Side-chain replacements in a minibinder against a family 2 glycosyl transferase

Target, a family 2 glycosyl transferase from Bacteroidota (possibly one domain of it): MNCTEPFVSIIIPTYKDWQRLSLCLEALSKQTFPAENFEVIVVNNDPDDVVPTFISLPETWQIVSERKSGSYAARNRGLLLAKGEILGFTDSDCLPDKDWIYNAVSIFEERKCDRIAGDIQIFYEDDKRPTNAELYEKVFAFKQAETVNSIGACVTGNMFSKRYVFDKAGPFNEALFSGGDYEWAKRASESGFNIEYSEGVKIFHPARKTMQELAKKAKRVGGGTAHMLNGNKMAAIKDYLKTFEPASYTFHMLRCYGKELSIYQKAKVLLLRLYIRHTMNLEKLKVVFGKPANRT

Starting binder, 80 residues: MRRRDFEDIEEVLDFLEDNPDLSISEMEDVLRDFARRMGDLGNFRLYRSGKKMLFLLEVAREPGVPSDLIPFFLRRRYRR

The predicted pose of the binder on its target:
Amino acid sequence: MNCTEPFVSIIIPTYKDWQRLSLCLEALSKQTFPAENFEVIVVNNDPDDVVPTFISLPETWQIVSERKSGSYAARNRGLLLAKGEILGFTDSDCLPDKDWIYNAVSIFEERKCDRIAGDIQIFYEDDKRPTNAELYEKVFAFKQAETVNSIGACVTGNMFSKRYVFDKAGPFNEALFSGGDYEWAKRASESGFNIEYSEGVKIFHPARKTMQELAKKAKRVGGGTAHMLNGNKMAAIKDYLKTFEPASYTFHMLRCYGKELSIYQKAKVLLLRLYIRHTMNLEKLKVVFGKPANRT
Amino acid sequence: MRRRDFEDIEEVLDFLEDNPDLSISEMEDVLRDFARRMGDLGNFRLYRSGKKMLFLLEVAREPGVPSDLIPFFLRRRYRR
């Protein structure tokens, strides 16, 4: 019993992203963990998007479809099919490190933990010439050490869980299109299950390359959060004015994740941070004052 | 009805949990006001509790934790 590696199921939702998924699957084919001890379940959230011929899978891996809209519906479909006592989650645009599964399994065997949050490392399109947007993402995007160690939550872009956590806490809430990772984390925590962060459980995620991409995300977030103000125009104005207050979090993140940036690059990231906060809060203000929310 | 003269951090956390419509900035204002009042009254234990919650709120803000879920995570880490 103790000399048999546990079986692991890797669940990956995908939506109109076959090219990047093929790179993710290639990284999974090169895992150091024994191939007979894990499976990959890809859940295509658009059944009309036919699997391209350049996608080739081992017999033990599968691609299935989920018509119900939303990445959590897709992940739940994968959960129903998963055979592993350990469940791993990543996204179609991520590249797991070669020791990703091995290191997660090792932590479960060495420690009494129920869930593992892994490191999400941002990579550039061209390491020699990163854009300002890519540098910004290197400092701020997906810093799981911060969220796990400080508030005990993580995203499904890099998470492993014992099956019994899902057995007790239940599946993802399919009615949610955002925030479902944190909603499930709340239920898992309420059920008494702990989470540990591990730098060695690593995946790579592409940075947004352009200022337009960053601004688009900021507008989506600003518009989406405007509804939490329930039409309170004064709260929206107050939030907008807070754009210009110093943020200790910004300097903390630069200190921790900006070490390799030149002083000039750090200054650019600070200015970009102000721009992104301004874009987000201005959009929130506009939506509270009657603009339709940008959901794209 | 919004209560602003809380006597303990637990009452602040109860207020935040009972008012899921509060923005993150409004939660911050509640915590800052509590910490300021406790400092003015010389209750440095509660002053530090309020400041700790402000730090944790800042950590939750950046990754986009939904505002209605933040009080749950604050309470779990406060009692740690």
């Amino acid at each position: 019993m103790n000399c048999t590696e546990p079986f692991v199921s890797i669940i990956i939702p995908t939506y109109k992203d076959w090219q990047r998924l093929s790179l993710c699957l290639e990284a999974l084919s090169k895992q150091t963990f024994p191939a007979e001890n894990f499976e990959v379940i890809v859940v295509n959230n658009d059944p009309d998007d036919v699997v391209p011929t350049f996608i080739s899978l081992p017999e033990t891996w599968q691609i299935v479809s989920e018509r119900k809209s939303g990445s959590y519906a897709a992940r739940n479909r994968g959960l129903l099919l998963a055979k592993g006592e350990i469940l791993g989650f990543t996204d179609s645009d991520c590249l797991p490190d070669k020791d990703w599964i091995y290191n997660a399994v090792s932590i479960f065997e060495e420690r009494k933990c129920d869930r593992i949050a892994g490191d999400i490392q941002i990579f550039y399109e061209d390491d020699k010439r990163p854009t300002n947007a890519e540098l910004y993402e290197k400092v701020f995007a997906f810093k799981q050490a911060e969220t796990v160690n400080s508030i005990g939550a993580c995203v499904t872009g890099n998470m492993f869980s014992k099956r019994y956590v899902f057995d007790k806490a239940g599946p993802f809430n399919e009615a949610l299109f955002s925030g479902g990772d944190y909603e499930w984390a709340k239920r898992a925590s309420e059920s008494g299950f702990n989470i540990e962060y591990s730098e060695g459980v690593k995946i790579f995620h592409p940075a947004r390359k352009t200022m337009q991409e960053l601004a688009k995300k900021a507008k989506r977030v600003g518009g989406g959060t405007a509804h939490m103000l329930n039409g309170n125009k004064m709260a929206a104005i107050k939030d907008y004015l807070k754009t210009f207050e110093p943020a200790s979090y910004t300097f903390h993140m630069l200190r921790c994740y900006g070490k390799e940036l030149s002083i000039y690059q750090k200054a650019k990231v600070l200015l970009l941070r102000l721009y992104i906060r301004h874009t987000m809060n201005l959009e929130k203000l506009k939506v509270v004052f009657g603009k339709p929310a940008n959901r794209t | 009805m919004r209560r602003r003269d809380f006597e303990d951090i637990e009452e602040v956390l109860d207020f935040l949990e009972d008012n899921p419509d509060l923005s993150i900035s409004e939660m911050e204002d509640v915590l800052r006001d509590f910490a300021r009042r406790m400092g003015d009254l010389g209750n440095f234990r509660l002053y530090r509790s309020g400041k700790k919650m402000l730090f944790l709120l800042e950590v939750a803000r950046e990754p986009g934790v939904p505002s209605d879920l933040i009080p749950f995570f604050l309470r779990r880490r406060y009692r740690r």

The site was mostly helical. Binder helix 2 faced the target's Asp239 and Lys242, helix 3 lay across Thr147, Ser150 and Tyr249, and the following loop and helix 4 covered the surface around Tyr182 and Lys186. Residues named here with numbers above 80 are the target's; the rest are the binder's. All structures and binding effects were computed rather than measured.

1. G64S+R77E changed binder Gly64, which grazed target Tyr182, and Arg77, which hydrogen-bonded to the Val148 backbone and lay against Ser150 and Ile151. The predicted verdict was strongly detrimental, so the starting design remained the current lead. The candidate could not be placed reliably. Reversing the charge at 77 may have disrupted its contacts, though neither replacement was tested alone.

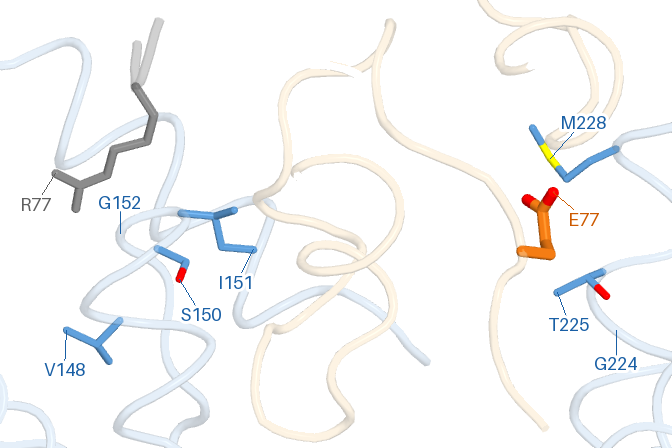
R77E near target Val148, Ser150 and Ile151, with the old side chain gray, the new one orange and target residues blue. Here and below, any dashes link polar atoms that lie close in one sampled model; the description keeps to bonds found in a majority of the models.

2. P63N replaced a helix 3 proline resting on target Thr147. Against the target, this candidate was predicted to perform better, and it became the current lead. Asn63 kept that contact and added a backbone hydrogen bond to Tyr182, plausibly because asparagine has the backbone NH and flexibility that proline lacks. Elsewhere, binder Arg32 gained a salt bridge to Glu245, and Arg76 a hydrogen bond to Ser189.

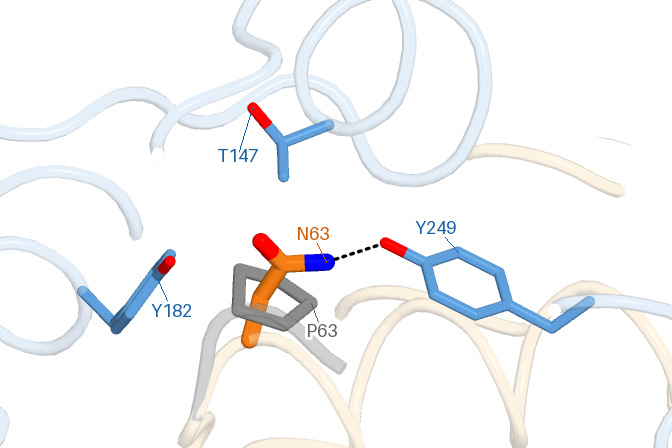
P63N with target Thr147, Tyr182 and Tyr249.

3. E26Q+F73A altered Glu26, at the fringe of target Asn232, and Phe73, nestled among Ile151, Ala153, Tyr182 and Lys186. The computed comparison with the current lead came out far worse. Gln26 stayed peripheral, while Ala73 reached only Ile151. Losing a ring that spanned two target segments was the likelier cause.

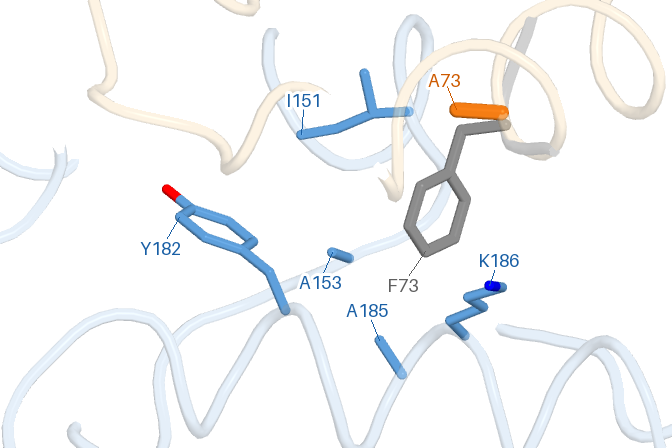
F73A with target Ile151, Ala153, Tyr182 and Lys186.

4. R32K exchanged an arginine that paired with target Glu245 but sat near the like-charged Lys242. The binder was expected to remain about as able to bind, and the lead was unchanged. Lys32 lost the salt bridge and stayed near Lys242, while binder Glu62 gained a bridge to Arg277. Either the lost pairing mattered little or the new one compensated.

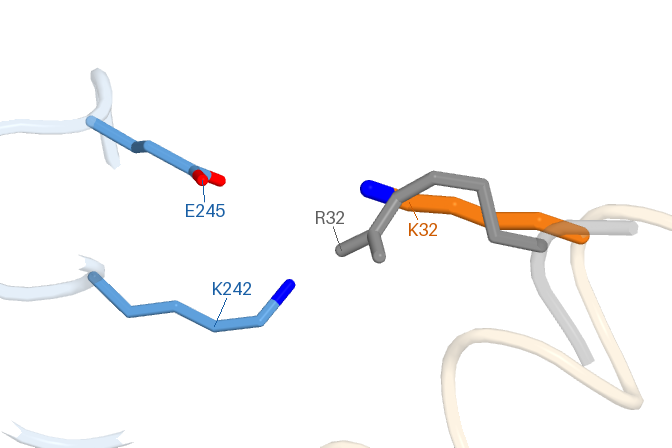
R32K with target Lys242 and Glu245.

5. V65I+P66F enlarged two loop residues that lay on target Tyr182, with Pro66 also meeting Gly179. Built into the current lead, the pair was predicted to loosen binding greatly. No dependable bound structure emerged. The loop may have needed proline's rigidity, or lacked room for larger side chains.

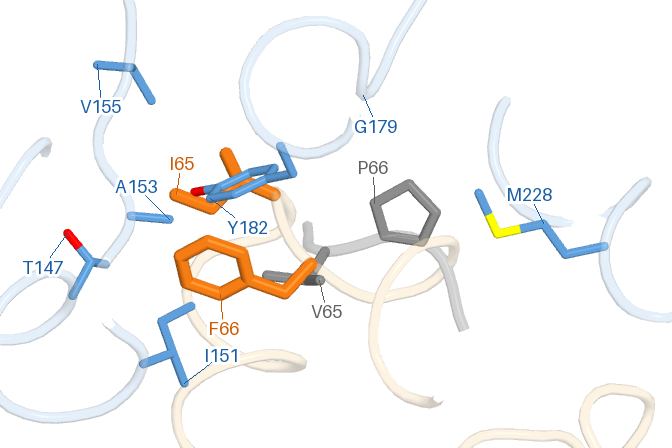
V65I+P66F near target Gly179 and Tyr182.

6. F55L+E58D changed two helix 3 residues touching target Tyr249, of which Phe55 also contacted His252. The modelled effect was severely detrimental. With the binder's position uncertain, no new contacts could be assigned. Both side chains became smaller, which perhaps left Tyr249 poorly covered.

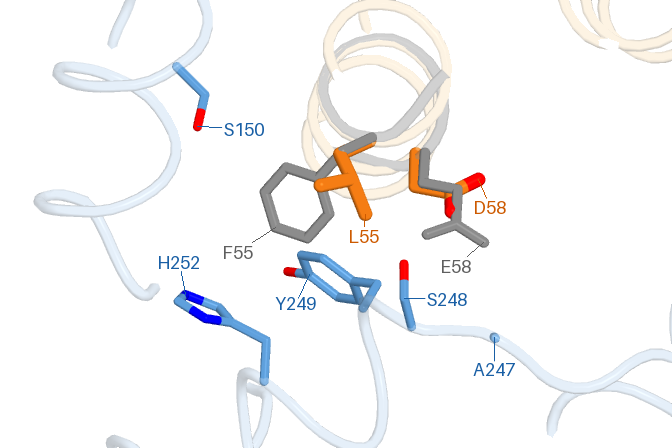
F55L+E58D near target Tyr249 and His252.

7. F73V+R77K replaced the ring lying between target Ile151 and Tyr182, and the arginine that bonded to the Asn149 backbone and touched Ser150. In the prediction, the candidate performed worse than the current lead. Lys77 kept the backbone bond and added another to Asn149, but Val73 touched only Ile151. As with alanine, the shorter reach at 73 probably hurt.

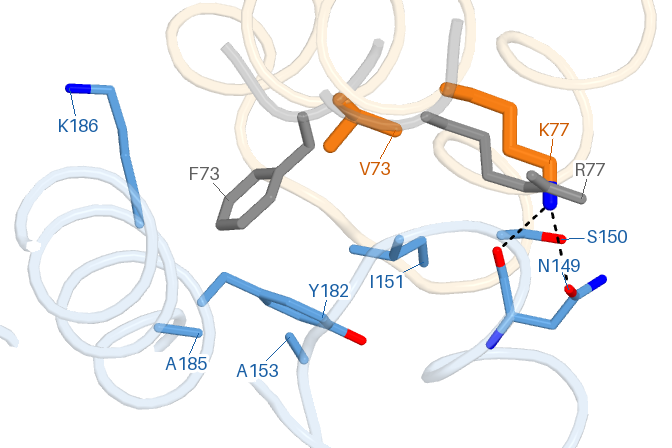
F73V+R77K with target Asn149, Ile151, Tyr182 and Lys186.

8. D29Q+P66F altered Asp29, salt-bridged to target Lys238, and Pro66, seated on Gly179 and Tyr182. Relative to the current lead, predicted binding was far worse, with no trustworthy placement. Both candidates containing Phe66 fared this way, casting suspicion on it, although neutralizing Asp29 could have contributed.

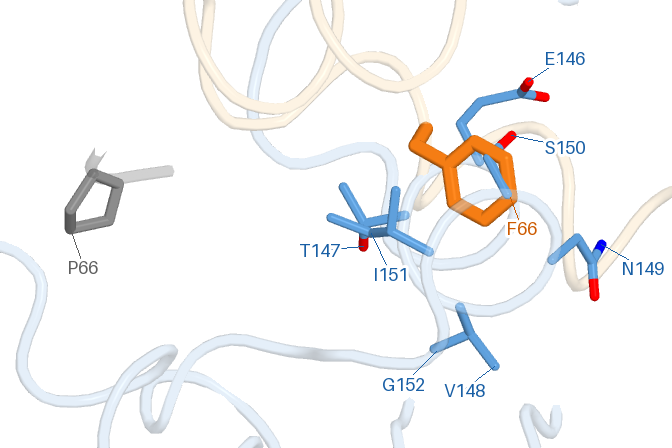
P66F with the target stretch from Glu146 to Gly152.

9. S23T+E62D changed Ser23, which brushed target Leu229, and Glu62, which lay against Tyr249 and paired with Arg273. The binder was expected to be better able to bind, and both replacements were carried forward. Thr23 met Met228, Asp62 kept both contacts and added a hydrogen bond to Tyr249, and binder Ser25 gained one to Lys242. The extra methyl group, the shorter acid, or both may have improved the fit.

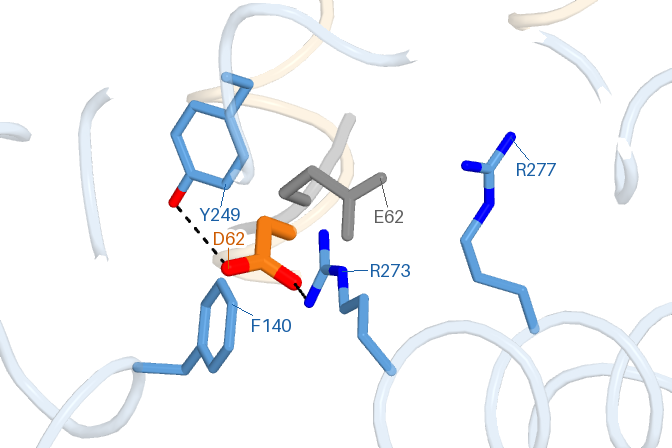
E62D with target Phe140, Tyr249, Arg273 and Arg277.

10. F55Y+R76K replaced the ring against target Tyr249 and His252, and the arginine hydrogen-bonded to Ser189. Introduced into the current lead, the pair loosened modelled binding. Tyr55 kept its packing and added hydrogen bonds to Glu146 and His252, but Lys76 scarcely reached Ser189, and binder Ser25 lost its bonds to Lys242. The new bonds apparently did not repay those losses.

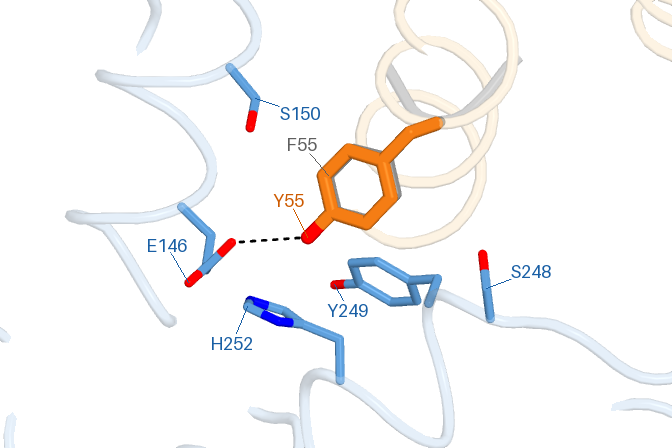
F55Y with target Glu146, Tyr249 and His252.

11. S25D put an acid in place of a serine hydrogen-bonded to target Asp239 and Lys242. The change was predicted to be roughly inconsequential and was not kept. Asp25 retained the backbone bond to Lys242 and formed a salt bridge with Lys284, but sat against the negative Asp239. Attraction and repulsion may have cancelled.

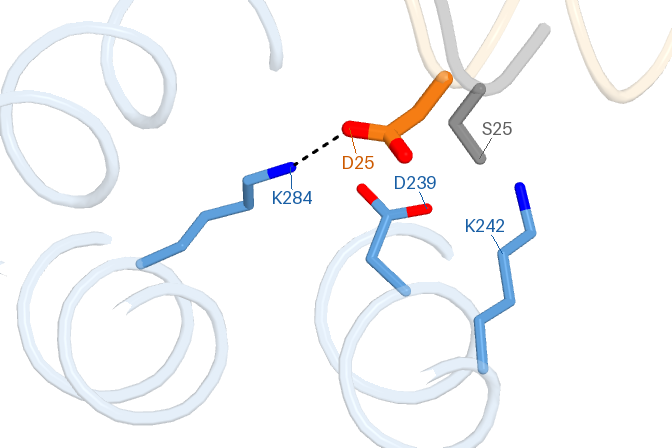
S25D with target Asp239, Lys242 and Lys284.

12. F55I+F73P removed two rings, one on target Tyr249 and His252, the other among Ile151, Tyr182 and their neighbors. The candidate's computed performance fell far below the current lead's, and its docking was unresolved. Besides the likely loss of aromatic packing, proline may have distorted helix 4.

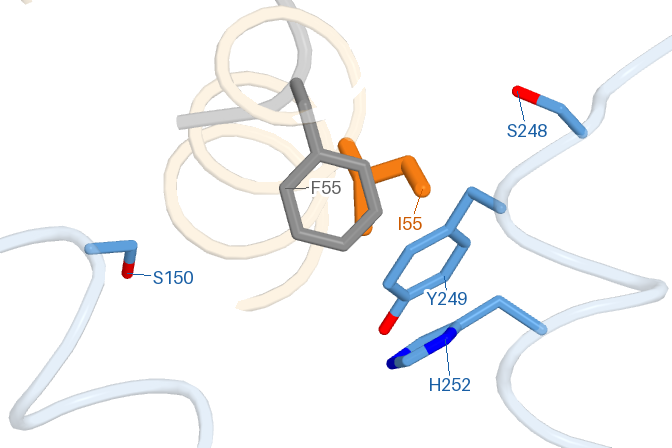
F55I near target Ser150, Tyr249 and His252.

13. E58Y+D62L replaced two acids that each contacted target Tyr249 and paired with Arg273. Set beside the current lead, the candidate was predicted to be far worse. It had no well-defined position on the target. Neither new side chain could balance the charge of Arg273, a plausible cause, though added bulk was another.

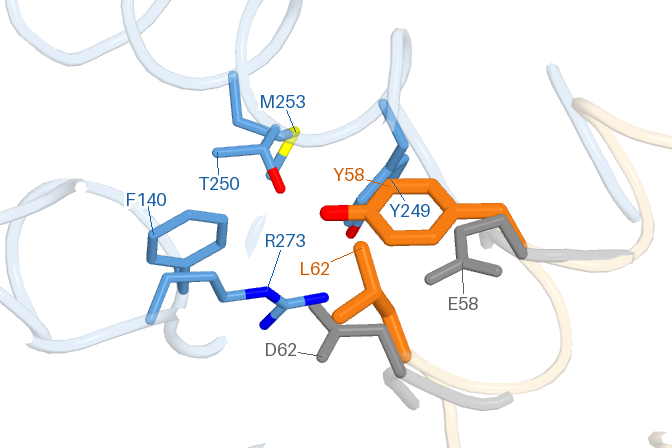
E58Y+D62L near target Tyr249 and Arg273.

14. R2S+G64Q changed Arg2, which had no consistent target contact, and Gly64, which skimmed Tyr182. The pair was predicted to leave the binder better able to bind, and it joined the lead. Ser2 still had no stable partner, whereas Gln64 reached target Val221. That added packing was the more apparent explanation, although binder Ser25 lost its hydrogen bonds to Lys242 and a role for R2S could not be excluded.

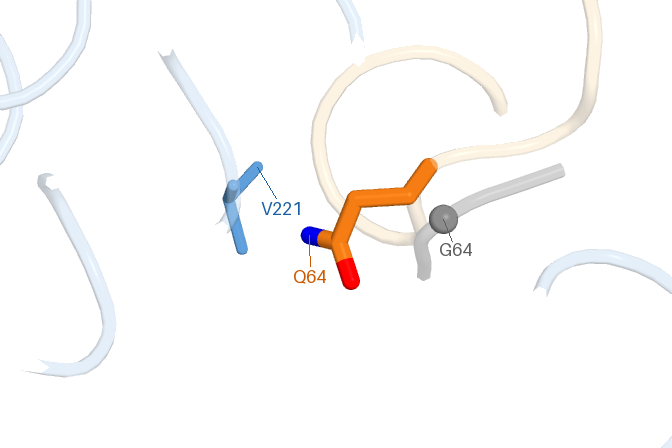
G64Q with target Val221.

15. F72T+R77L altered Phe72, spread over target Lys186, Ser189 and Glu190, and Arg77, still bonded to the Asn149 backbone. Placed in the current lead, the replacements weakened predicted binding. Thr72 retained only Lys186, and Leu77 hardly met Asn149 or Ser150. A smaller packing surface and leucine's lack of a side-chain hydrogen-bond donor could each have been responsible.

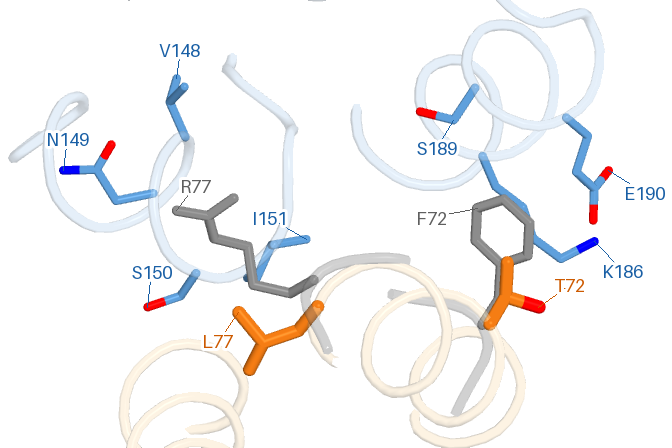
F72T+R77L with target Asn149, Ser150, Lys186, Ser189 and Glu190.

16. L56V+S67V changed Leu56, which rested on target Ser150, and Ser67, only marginally in touch with Met228. The computed verdict was beneficial, and both were kept. Val56 held on to Ser150, Val67 settled against Met228, and binder Ser25 regained its bonds to Lys242. Nonpolar valine plausibly suited methionine better than serine did, but the two replacements were not separated.

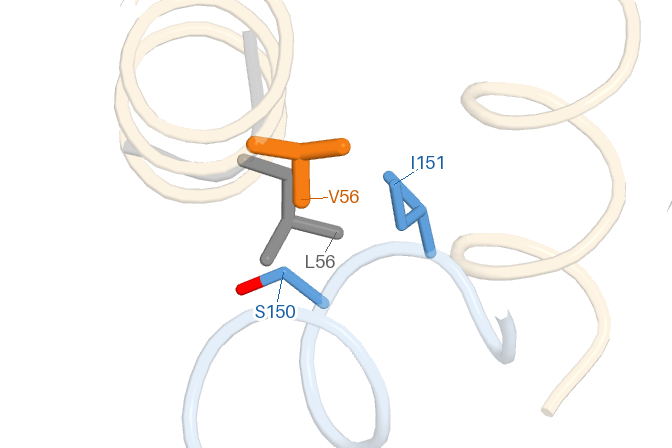
L56V with target Ser150 and Ile151.

The best design overall carried R2S+S23T+L56V+E62D+P63N+G64Q+S67V. It was predicted to bind far better than the starting design, with a confidently modelled interface.

Final sequence: MSRRDFEDIEEVLDFLEDNPDLTISEMEDVLRDFARRMGDLGNFRLYRSGKKMLFVLEVARDNQVPVDLIPFFLRRRYRR

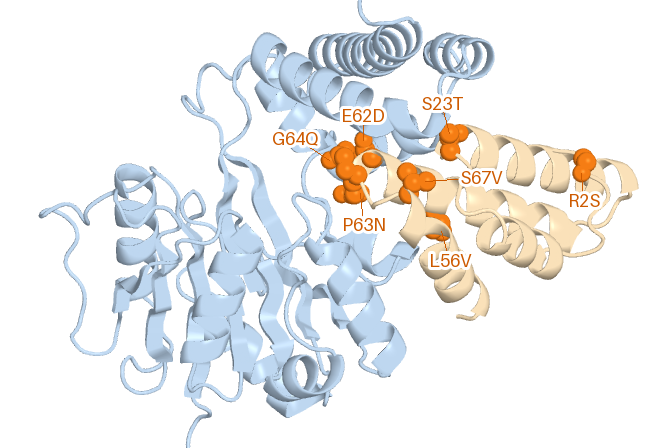
The final complex, with the target pale blue, the binder pale orange and side chains that differ from the start as orange spheres.

Taken together, the predictions favored a binder with phenylalanines at 72 and 73 around target Lys186, and at 55 against Tyr249 and His252. They favored acids at 58 and 62 near Tyr249 and Arg273, and arginines at 76 and 77 reaching Ser189 and the Asn149 backbone. Around the loop, the preferred combination was Asn63, Gln64 on Val221, and compact Val65 and Pro66 on Tyr182, with Thr23 and Val67 offering nonpolar surface to Met228. Binder positions 25 and 32 tolerated the polar replacements tried.

Since most replacements came in pairs, these assignments remained inferences, and only P63N was isolated as an improvement. The predictions disfavored candidates that removed the aromatic rings, enlarged residues 65 and 66, stripped away the acids facing Arg273, or replaced the arginines at 76 and 77.